# Side-chain replacements in a nanobody against a barstar domain protein

The starting design is a 120-residue nanobody (VHH), modelled against a largely helical surface of a bacterial barstar (barnase inhibitor) domain-containing protein. All structures and binding outcomes here are computational estimates, and none has been measured.

Target, possibly one domain of a longer protein: MNKLSYEIDGSRFSTLEGFFEEISSVLIPGADWGKNLDAFNDILRGGFGTPERGYVLKWKSSALSRDRLGYPETVRQLERRLQYCHPSNRTYVSEDLAKAKNCIGPTVFDWLIEIISVHYAGGEESEDGIELVLE

Starting design: EVQLVESGGGVVQPGRSLRLSCAASGLTLSLHPMHWVRQAPGKGLEWIGNINKMYDTKYNPSLKSLVTISRDDSTNTLYLQMNSLRAEDTAIYYCARLRSKDDLTGSGYWGKGTLVTVSS

Folding the sequences together gives this model.
């Protein structure tokens, strides 16, 4: 049986916030959600109007997304994290930020791919049945 | 493969503080929401709190003023700081990668636990 397919377009966003808006309009239109990485992970678990046994997520222009959500965007996200994180974590966030400024470690694009990978074949929560297609 | 190893448990006097560590291998802690959970003798599992990818922390309201969760990505280590320990804090403490704080059925990845005994 063919799974339903949902398509996000990497040409429509250039920031993590834009990615969340694209996800919101495509996967769960009309739903109010926190628009953060934890909430995105919850969406991938289903139950927000998407099929319970999974779906295909097509990421068009994904090479463009890899570029746009690269180290400059990762630095921007970590600078925001530093501003809002609990004081006990500030040193650790600063270390992550320093690495990203030197193009070391994962990017925002990598964060999103790893989160999605939890839910597809071979992932820890593979029962969620996500298939990711990078185009 | 994922492995989570807790350490830092032991016998402590009431009123003292203790910091537990969770060393992770096979996953990058900064990319997964991570939880601390405890089980007192003869009791069920009790969620302590979590830290997400963005360092946002949430705590069980009954423990909020007594605990702090932090994460050091350079050593891939999760921490639980506990203050003003009481006898009722005696428990096995686990770090875990859970599907949700409301799903403590053992799904996800769990460490083996470290025992904390608070005794005068």
């Amino acid at each position: 049986m063919n799974k339903l397919s949902y398509e996000i377009d990497g040409s429509r966003f250039s920031t993590l916030e834009g990615f969340f808006e694209e996800i919101s309009s495509v996967l769960i239109p009309g739903a109010d959600w926190g628009k953060n990485l934890d909430a995105f992970n919850d969406i991938l678990r289903g139950g927000f109007g998407t099929p319970e046994r999974g779906y295909v997520l097509k990421w068009k222009s994904s090479a463009l997304s890899r570029d746009r959500l690269g180290y400059p965007e990762t630095v921007r996200q970590l600078e925001r994290r530093l501003q809002y994180c609990h004081p006990s974590n500030r040193t650790y966030v600063s270390e992550d930020l320093a690495k990203a400024k030197n193009c070391i470690g994962p990017t925002v694009f990598d964060w999103l791919i790893e989160i999605i990978s939890v839910h597809y074949a071979g992932g820890e929560e593979s029962e969620d049945g996500i298939e990711l297609v990078l185009e | 493969e994922v492995q989570l190893v807790e350490s830092g448990g032991g016998v402590v006097q009431p009123g003292r503080s203790l910091r537990l560590s969770c060393a992770a291998s096979g996953l990058t802690l900064s990319l997964h929401p991570m939880h601390w959970v405890r089980q007192a003798p003869g009791k069920g599992l009790e969620w302590i709190g979590n830290i997400n990818k963005m360092y946002d922390t949430k705590y069980n309201p009954s423990l909020k003023s007594l605990v702090t969760i932090s994460r050091d990505d350079s050593t891939n280590t999760l921490y639980l700081q506990m203050n003003s320990l009481r006898a009722e804090d005696t428990a096995i403490y686990y770090c875990a990668r859970l599907r949700s704080k409301d799903d403590l059925t053992g799904s996800g990845y769990w460490g083996k636990g470290t025992l904390v005994t608070v005794s005068s």

Numbering is sequential along each chain and follows no antibody scheme. In the binder's CDR1 loop, L31 rests on target W111 and E114, and H32 on target V118. In CDR2, N52 hydrogen-bonds to target D38, K53 and M54 lie against target L37, and Y55 spreads across target R81, N89, Y92 and V93. CDR3 faces target R45 and an acidic stretch comprising E124, E125, E127 and D128. The starting design is the current lead until a variant outranks it.

1. Is the M54F variant predicted to bind more tightly than the current lead? Result: No, predicted binding is weaker. Binder M54, in CDR2, lies against target L37 and R81. Phenylalanine is also hydrophobic, though more rigid, but the variant cannot be placed reliably on the target, so its contacts offer no explanation.

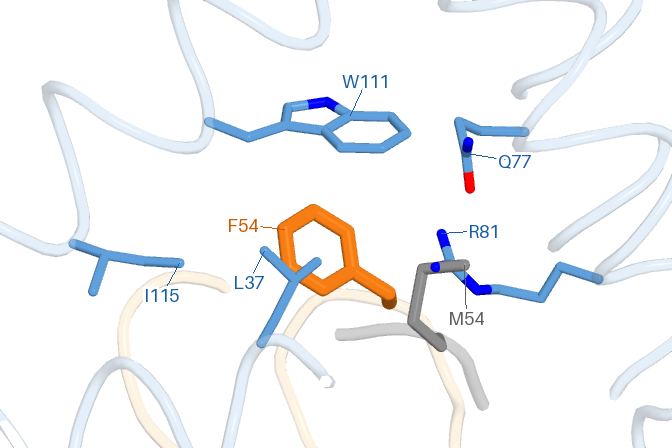
Binder M54F near target L37, Q77, R81, W111 and I115, with the old side chain gray, the new one orange and target residues blue. Dashes in these pictures mark polar contacts in a single prediction; a bond that most other predictions lack is treated as absent in the text.

2. Is M54E a gain, a loss or neutral for predicted binding? Result: A loss. The model settles on no dependable pose. Glutamate puts a charge where methionine touches the hydrophobic target L37, which may cost more than any attraction to target R81 repays.

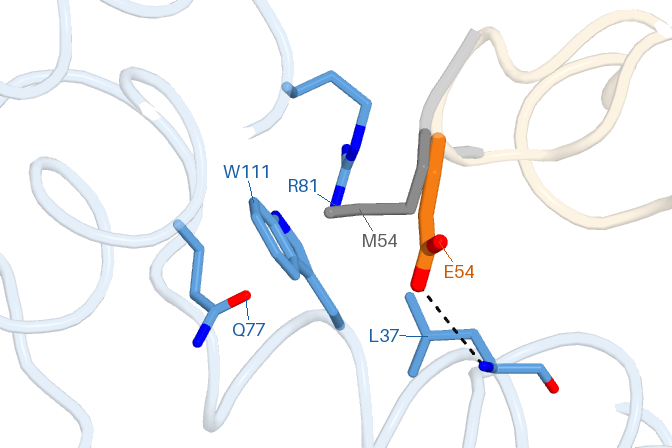
Binder M54E with target L37, Q77, R81 and W111.

3. How does M54Q fare against the target compared with the current lead? Result: It is predicted to fare worse. Glutamine is uncharged and about as long as methionine, but polar. Its placement is uncertain, though the outcome suggests that even a neutral polar group is a poor partner for target L37.

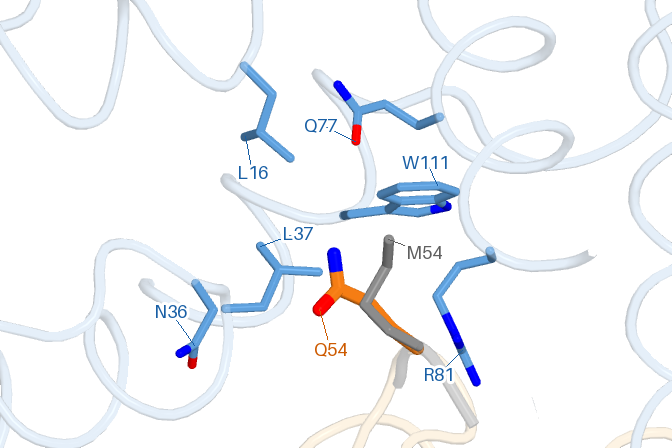
Binder M54Q with target L16, N36, L37, Q77, R81 and W111.

4. Does L98D cost anything in binding? Result: Yes, computed binding falls. Binder L98, in CDR3, only grazes target R45, and the variant has no trustworthy pose. So slight a contact explains little, although added negative charge may be unwelcome in a loop facing acidic target residues.

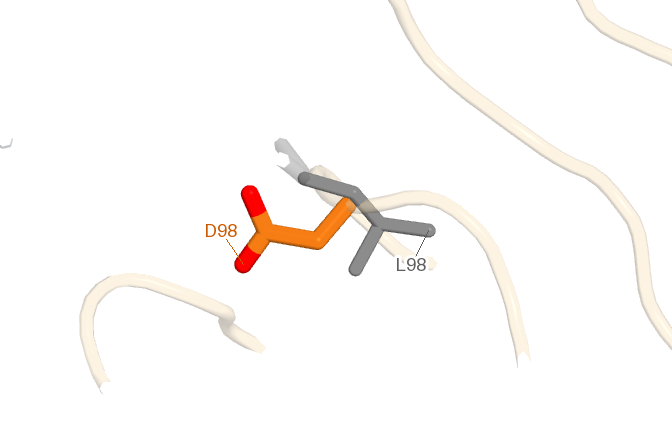
Binder L98D, with no target residue close enough to be drawn.

5. Does R97E damage binding to the target? Result: It does; predicted binding suffers. Binder R97, in CDR3, leans on target E124 and forms a salt bridge with it. The variant's position is unresolved, but reversing the charge plausibly turns that attraction into repulsion.

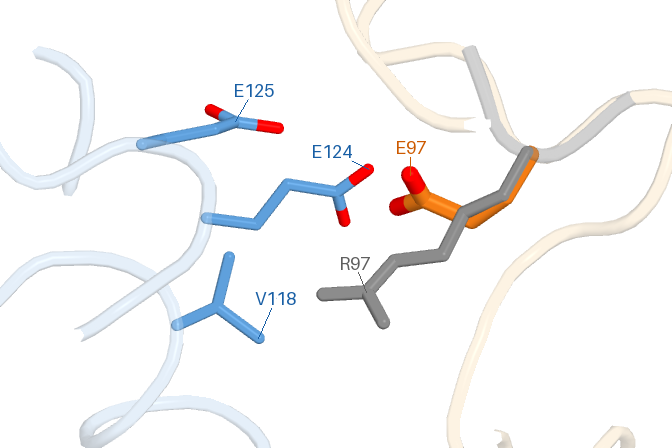
Binder R97E laid onto the earlier design's pose, with target V118, E124 and E125.

6. Does Y109A leave the target bound more firmly? Result: Yes, more firmly in the prediction, and this variant becomes the current lead. Binder Y109, in CDR3, rests against target E124, whereas alanine makes no lasting contact. In CDR2, K53 and M54 now reach target W111 and M54 also meets target Q77, while K53 loses a backbone hydrogen bond to target R81. Removing the large ring may let the binder settle more favorably around target W111.

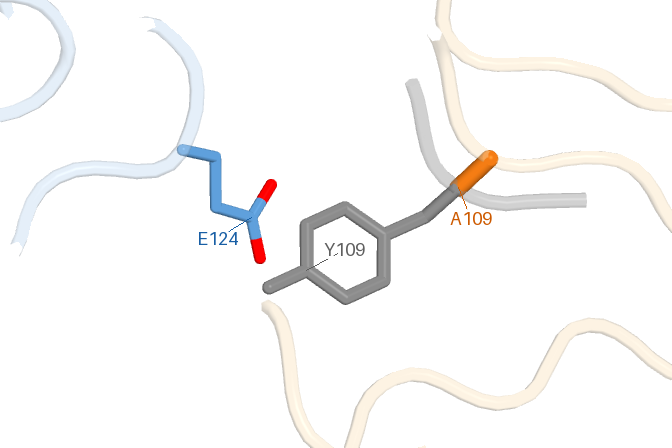
Binder Y109A with target E124.

7. Does the S30R variant bind more tightly than the current lead? Result: Yes, it is predicted to, and S30R is carried forward with Y109A. Binder S30, in CDR1, has no steady partner, but the longer, positive arginine forms a salt bridge with E114 on a target helix. Binder T28 also gains hydrogen bonds to target E124, and binder L31 meets target V118. These additions appear to outweigh the CDR2 contacts that lapse: K53 with target L37, M54 with target Q77, and the hydrogen bond from Y55 to target D96.

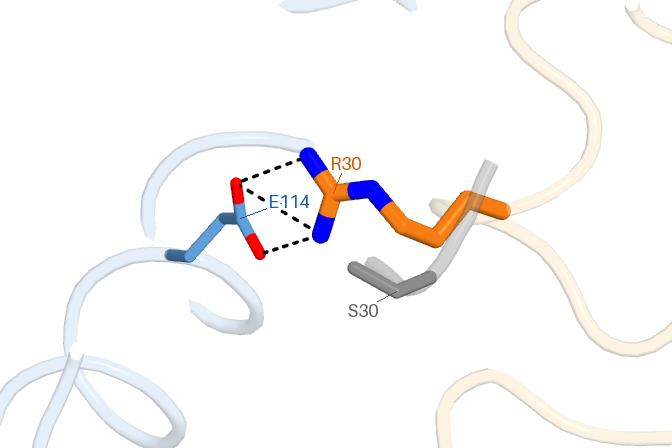
Binder S30R with target E114.

8. Does I51Q count as a gain, a loss or neutral? Result: A predicted loss. Both side chains at this CDR2 position merely brush target N89, and binder K53 loses its contact with target W111. The effect may be indirect, with isoleucine supporting the loop's shape better than polar glutamine does.

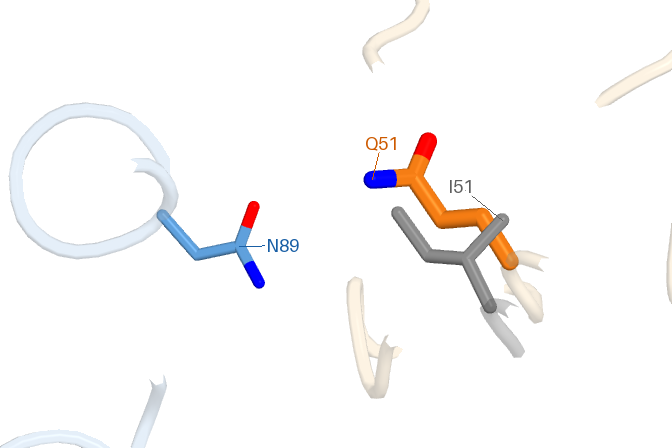
Binder I51Q with target N89.

9. How does T28N fare compared with the current lead? Result: It fares far worse in the prediction. Binder T28, in CDR1, holds target E124 through both backbone and side-chain hydrogen bonds. No reliable pose emerges with asparagine, which can also hydrogen-bond but may lack the geometry of threonine's short, branched side chain.

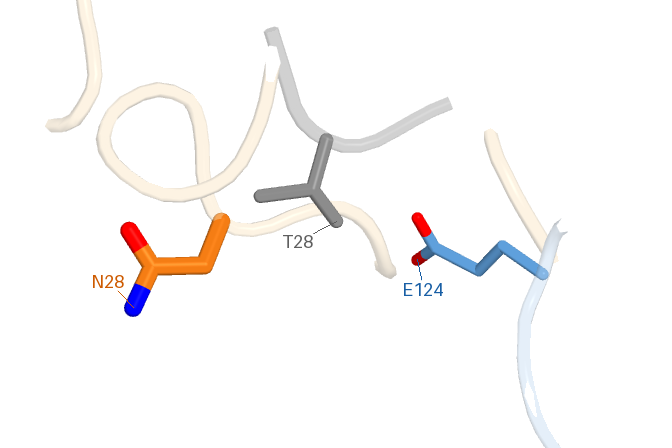
Binder T28N with target E124.

10. Does R99G carry any cost in binding? Result: Yes, modelled binding weakens. Binder R99, in CDR3, forms salt bridges with target E125 and D128, and despite their like charges it also lies along target R45 and hydrogen-bonds to it. Glycine keeps only a backbone hydrogen bond to that arginine. The lost side-chain contacts probably matter more than any relief from repulsion.

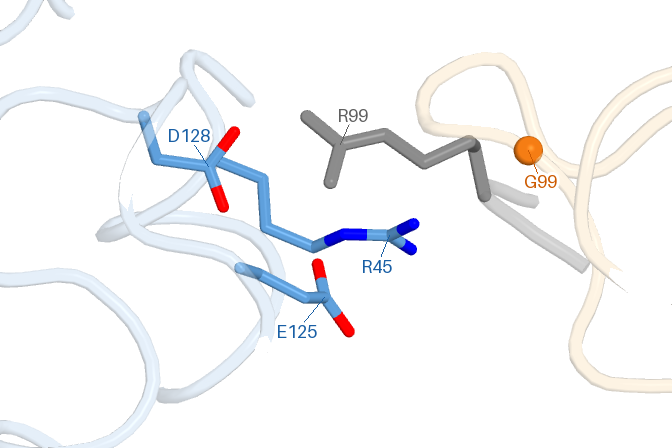
Binder R99G with target R45, E125 and D128.

11. Does L31R damage binding? Result: It does; predicted binding suffers badly. Binder L31, in CDR1, sits against E114 and V118 on a target helix, and the variant cannot be positioned with confidence. Although acidic residues are nearby, this spot seems to need a compact hydrophobic side chain more than a long, charged one.

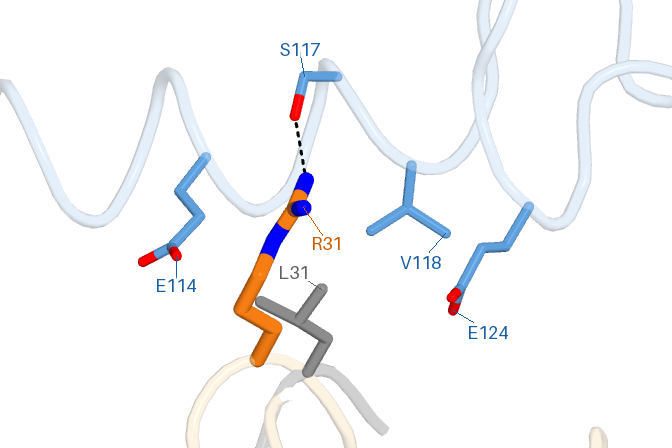
Binder L31R with target E114, S117, V118 and E124.

12. With Y109A and S30R in place, does M54F leave the target bound more firmly? Result: Yes, computed binding is firmer, and M54F joins the current lead. Phenylalanine keeps methionine's contacts with target L37, R81 and W111 and adds target I115, while binder K53 parts from target W111. The ring probably fills this largely hydrophobic patch more completely. The same replacement ranks worse in trial 1, so its value appears to depend on the rest of the binder.

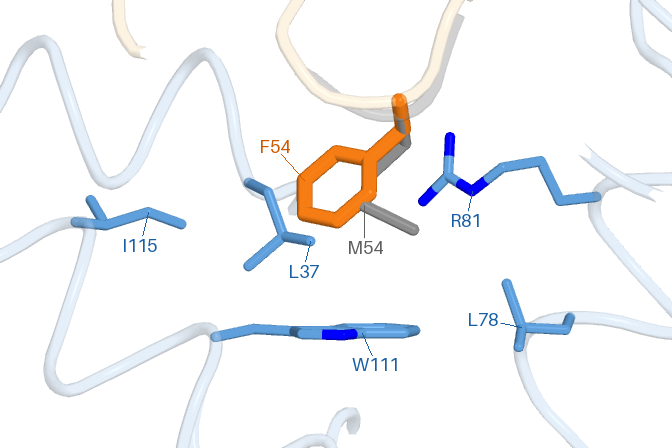
Binder M54F with target L37, L78, R81, W111 and I115.

13. Does the D56Y variant bind more tightly than the current lead? Result: No, binding is expected to be weaker. Binder D56, in CDR2, forms a salt bridge with target R81. Tyrosine instead hydrogen-bonds to that arginine and lies against it and target C85, while binder L31 loses touch with target V118. The added surface apparently does not make up for these losses.

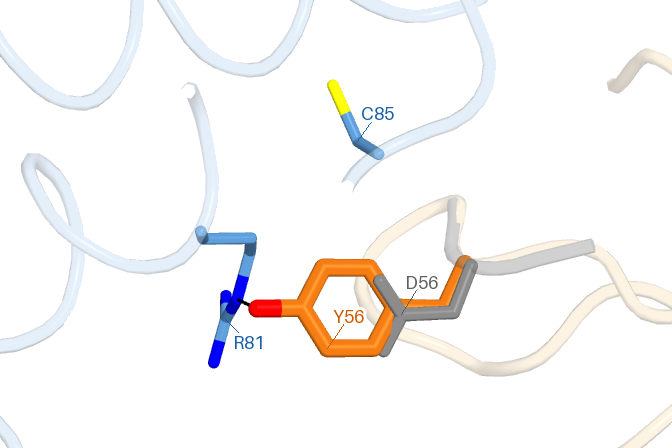
Binder D56Y with target R81 and C85.

14. Is Y55R a gain, a loss or neutral for predicted binding? Result: Neutral, so the current lead keeps Y55. At this CDR2 position, both residues make a backbone hydrogen bond to target N89 and rest on target Y92, though arginine gives up the packing against N89. The shared contacts may be the ones that count.

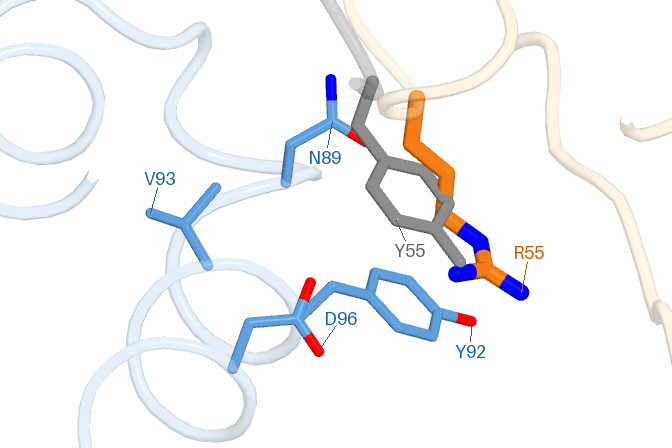
Binder Y55R with target N89, Y92, V93 and D96.

15. How does F54W fare against the target? Result: It is predicted to fare worse than the current lead. Tryptophan touches the same target residues as phenylalanine, L37, R81, W111 and I115, so the contacts do not explain the drop. The larger ring may simply fit less comfortably.

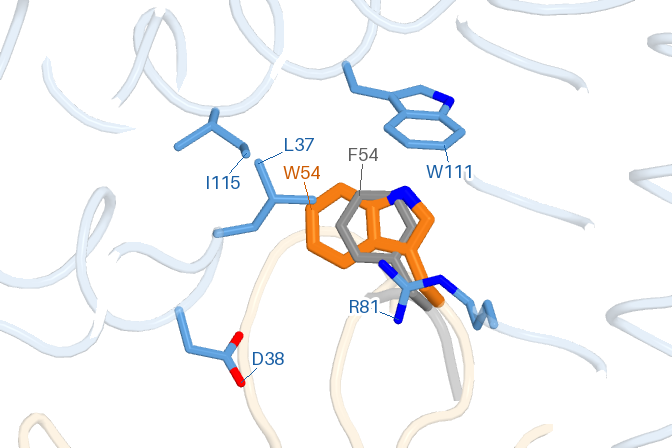
Binder F54W with target L37, D38, R81, W111 and I115.

16. Does H32N cost anything in binding? Result: Yes, the predicted loss is large. In the current lead, H32 of CDR1 hydrogen-bonds to E124 and E125 in a target loop and lies against the latter. The variant yields no convincing pose, but asparagine may be too short to engage both glutamates as the histidine ring does.

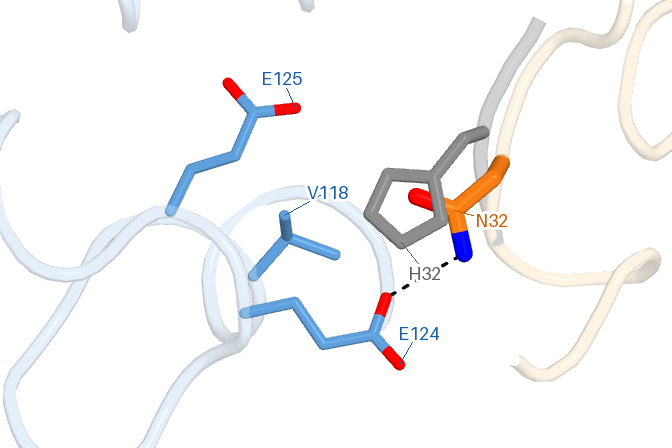
Binder H32N with target V118, E124 and E125.

The best design overall carries S30R, M54F and Y109A. It ranks far above the starting design in predicted binding, and its interface is modelled with moderate confidence.

Final design: EVQLVESGGGVVQPGRSLRLSCAASGLTLRLHPMHWVRQAPGKGLEWIGNINKFYDTKYNPSLKSLVTISRDDSTNTLYLQMNSLRAEDTAIYYCARLRSKDDLTGSGAWGKGTLVTVSS

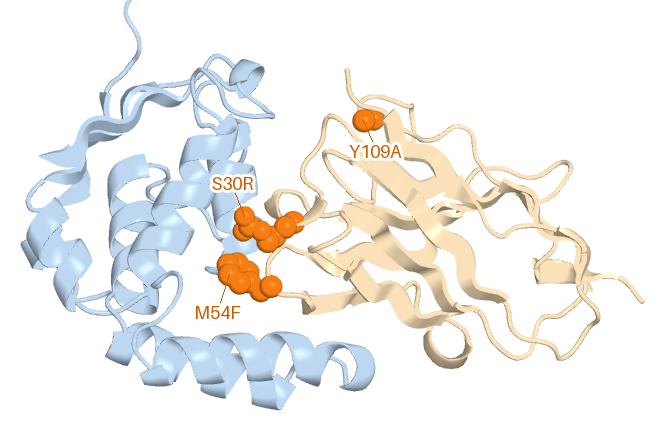
The whole final complex, with the target pale blue, the binder pale orange and the side chains that differ from the start as orange spheres.

What does this target want from a binder? The predictions favor positive charges and hydrogen-bond donors placed against its acidic residues: binder R30 and K53 at target E114, binder T28 and H32 at the target's E124–E125 loop, and binder R99 at target E125 and D128. In CDR2, D56 supplies the opposite charge for target R81, and N52 hydrogen-bonds to target D38.

They also favor hydrophobic side chains of suitable size on the target's helices. Binder L31 covers target V118, and binder F54, with R30 and A109 present, occupies the patch around target L37, W111 and I115. Binder position 55 accepts tyrosine or arginine, while position 109 does better with alanine than with tyrosine.

The predictions disfavor polar residues or tryptophan at binder position 54, arginine at 31, asparagine at 28 or 32, glutamine at 51, acidic residues at 97 or 98, and giving up the salt bridges at 56 or 99.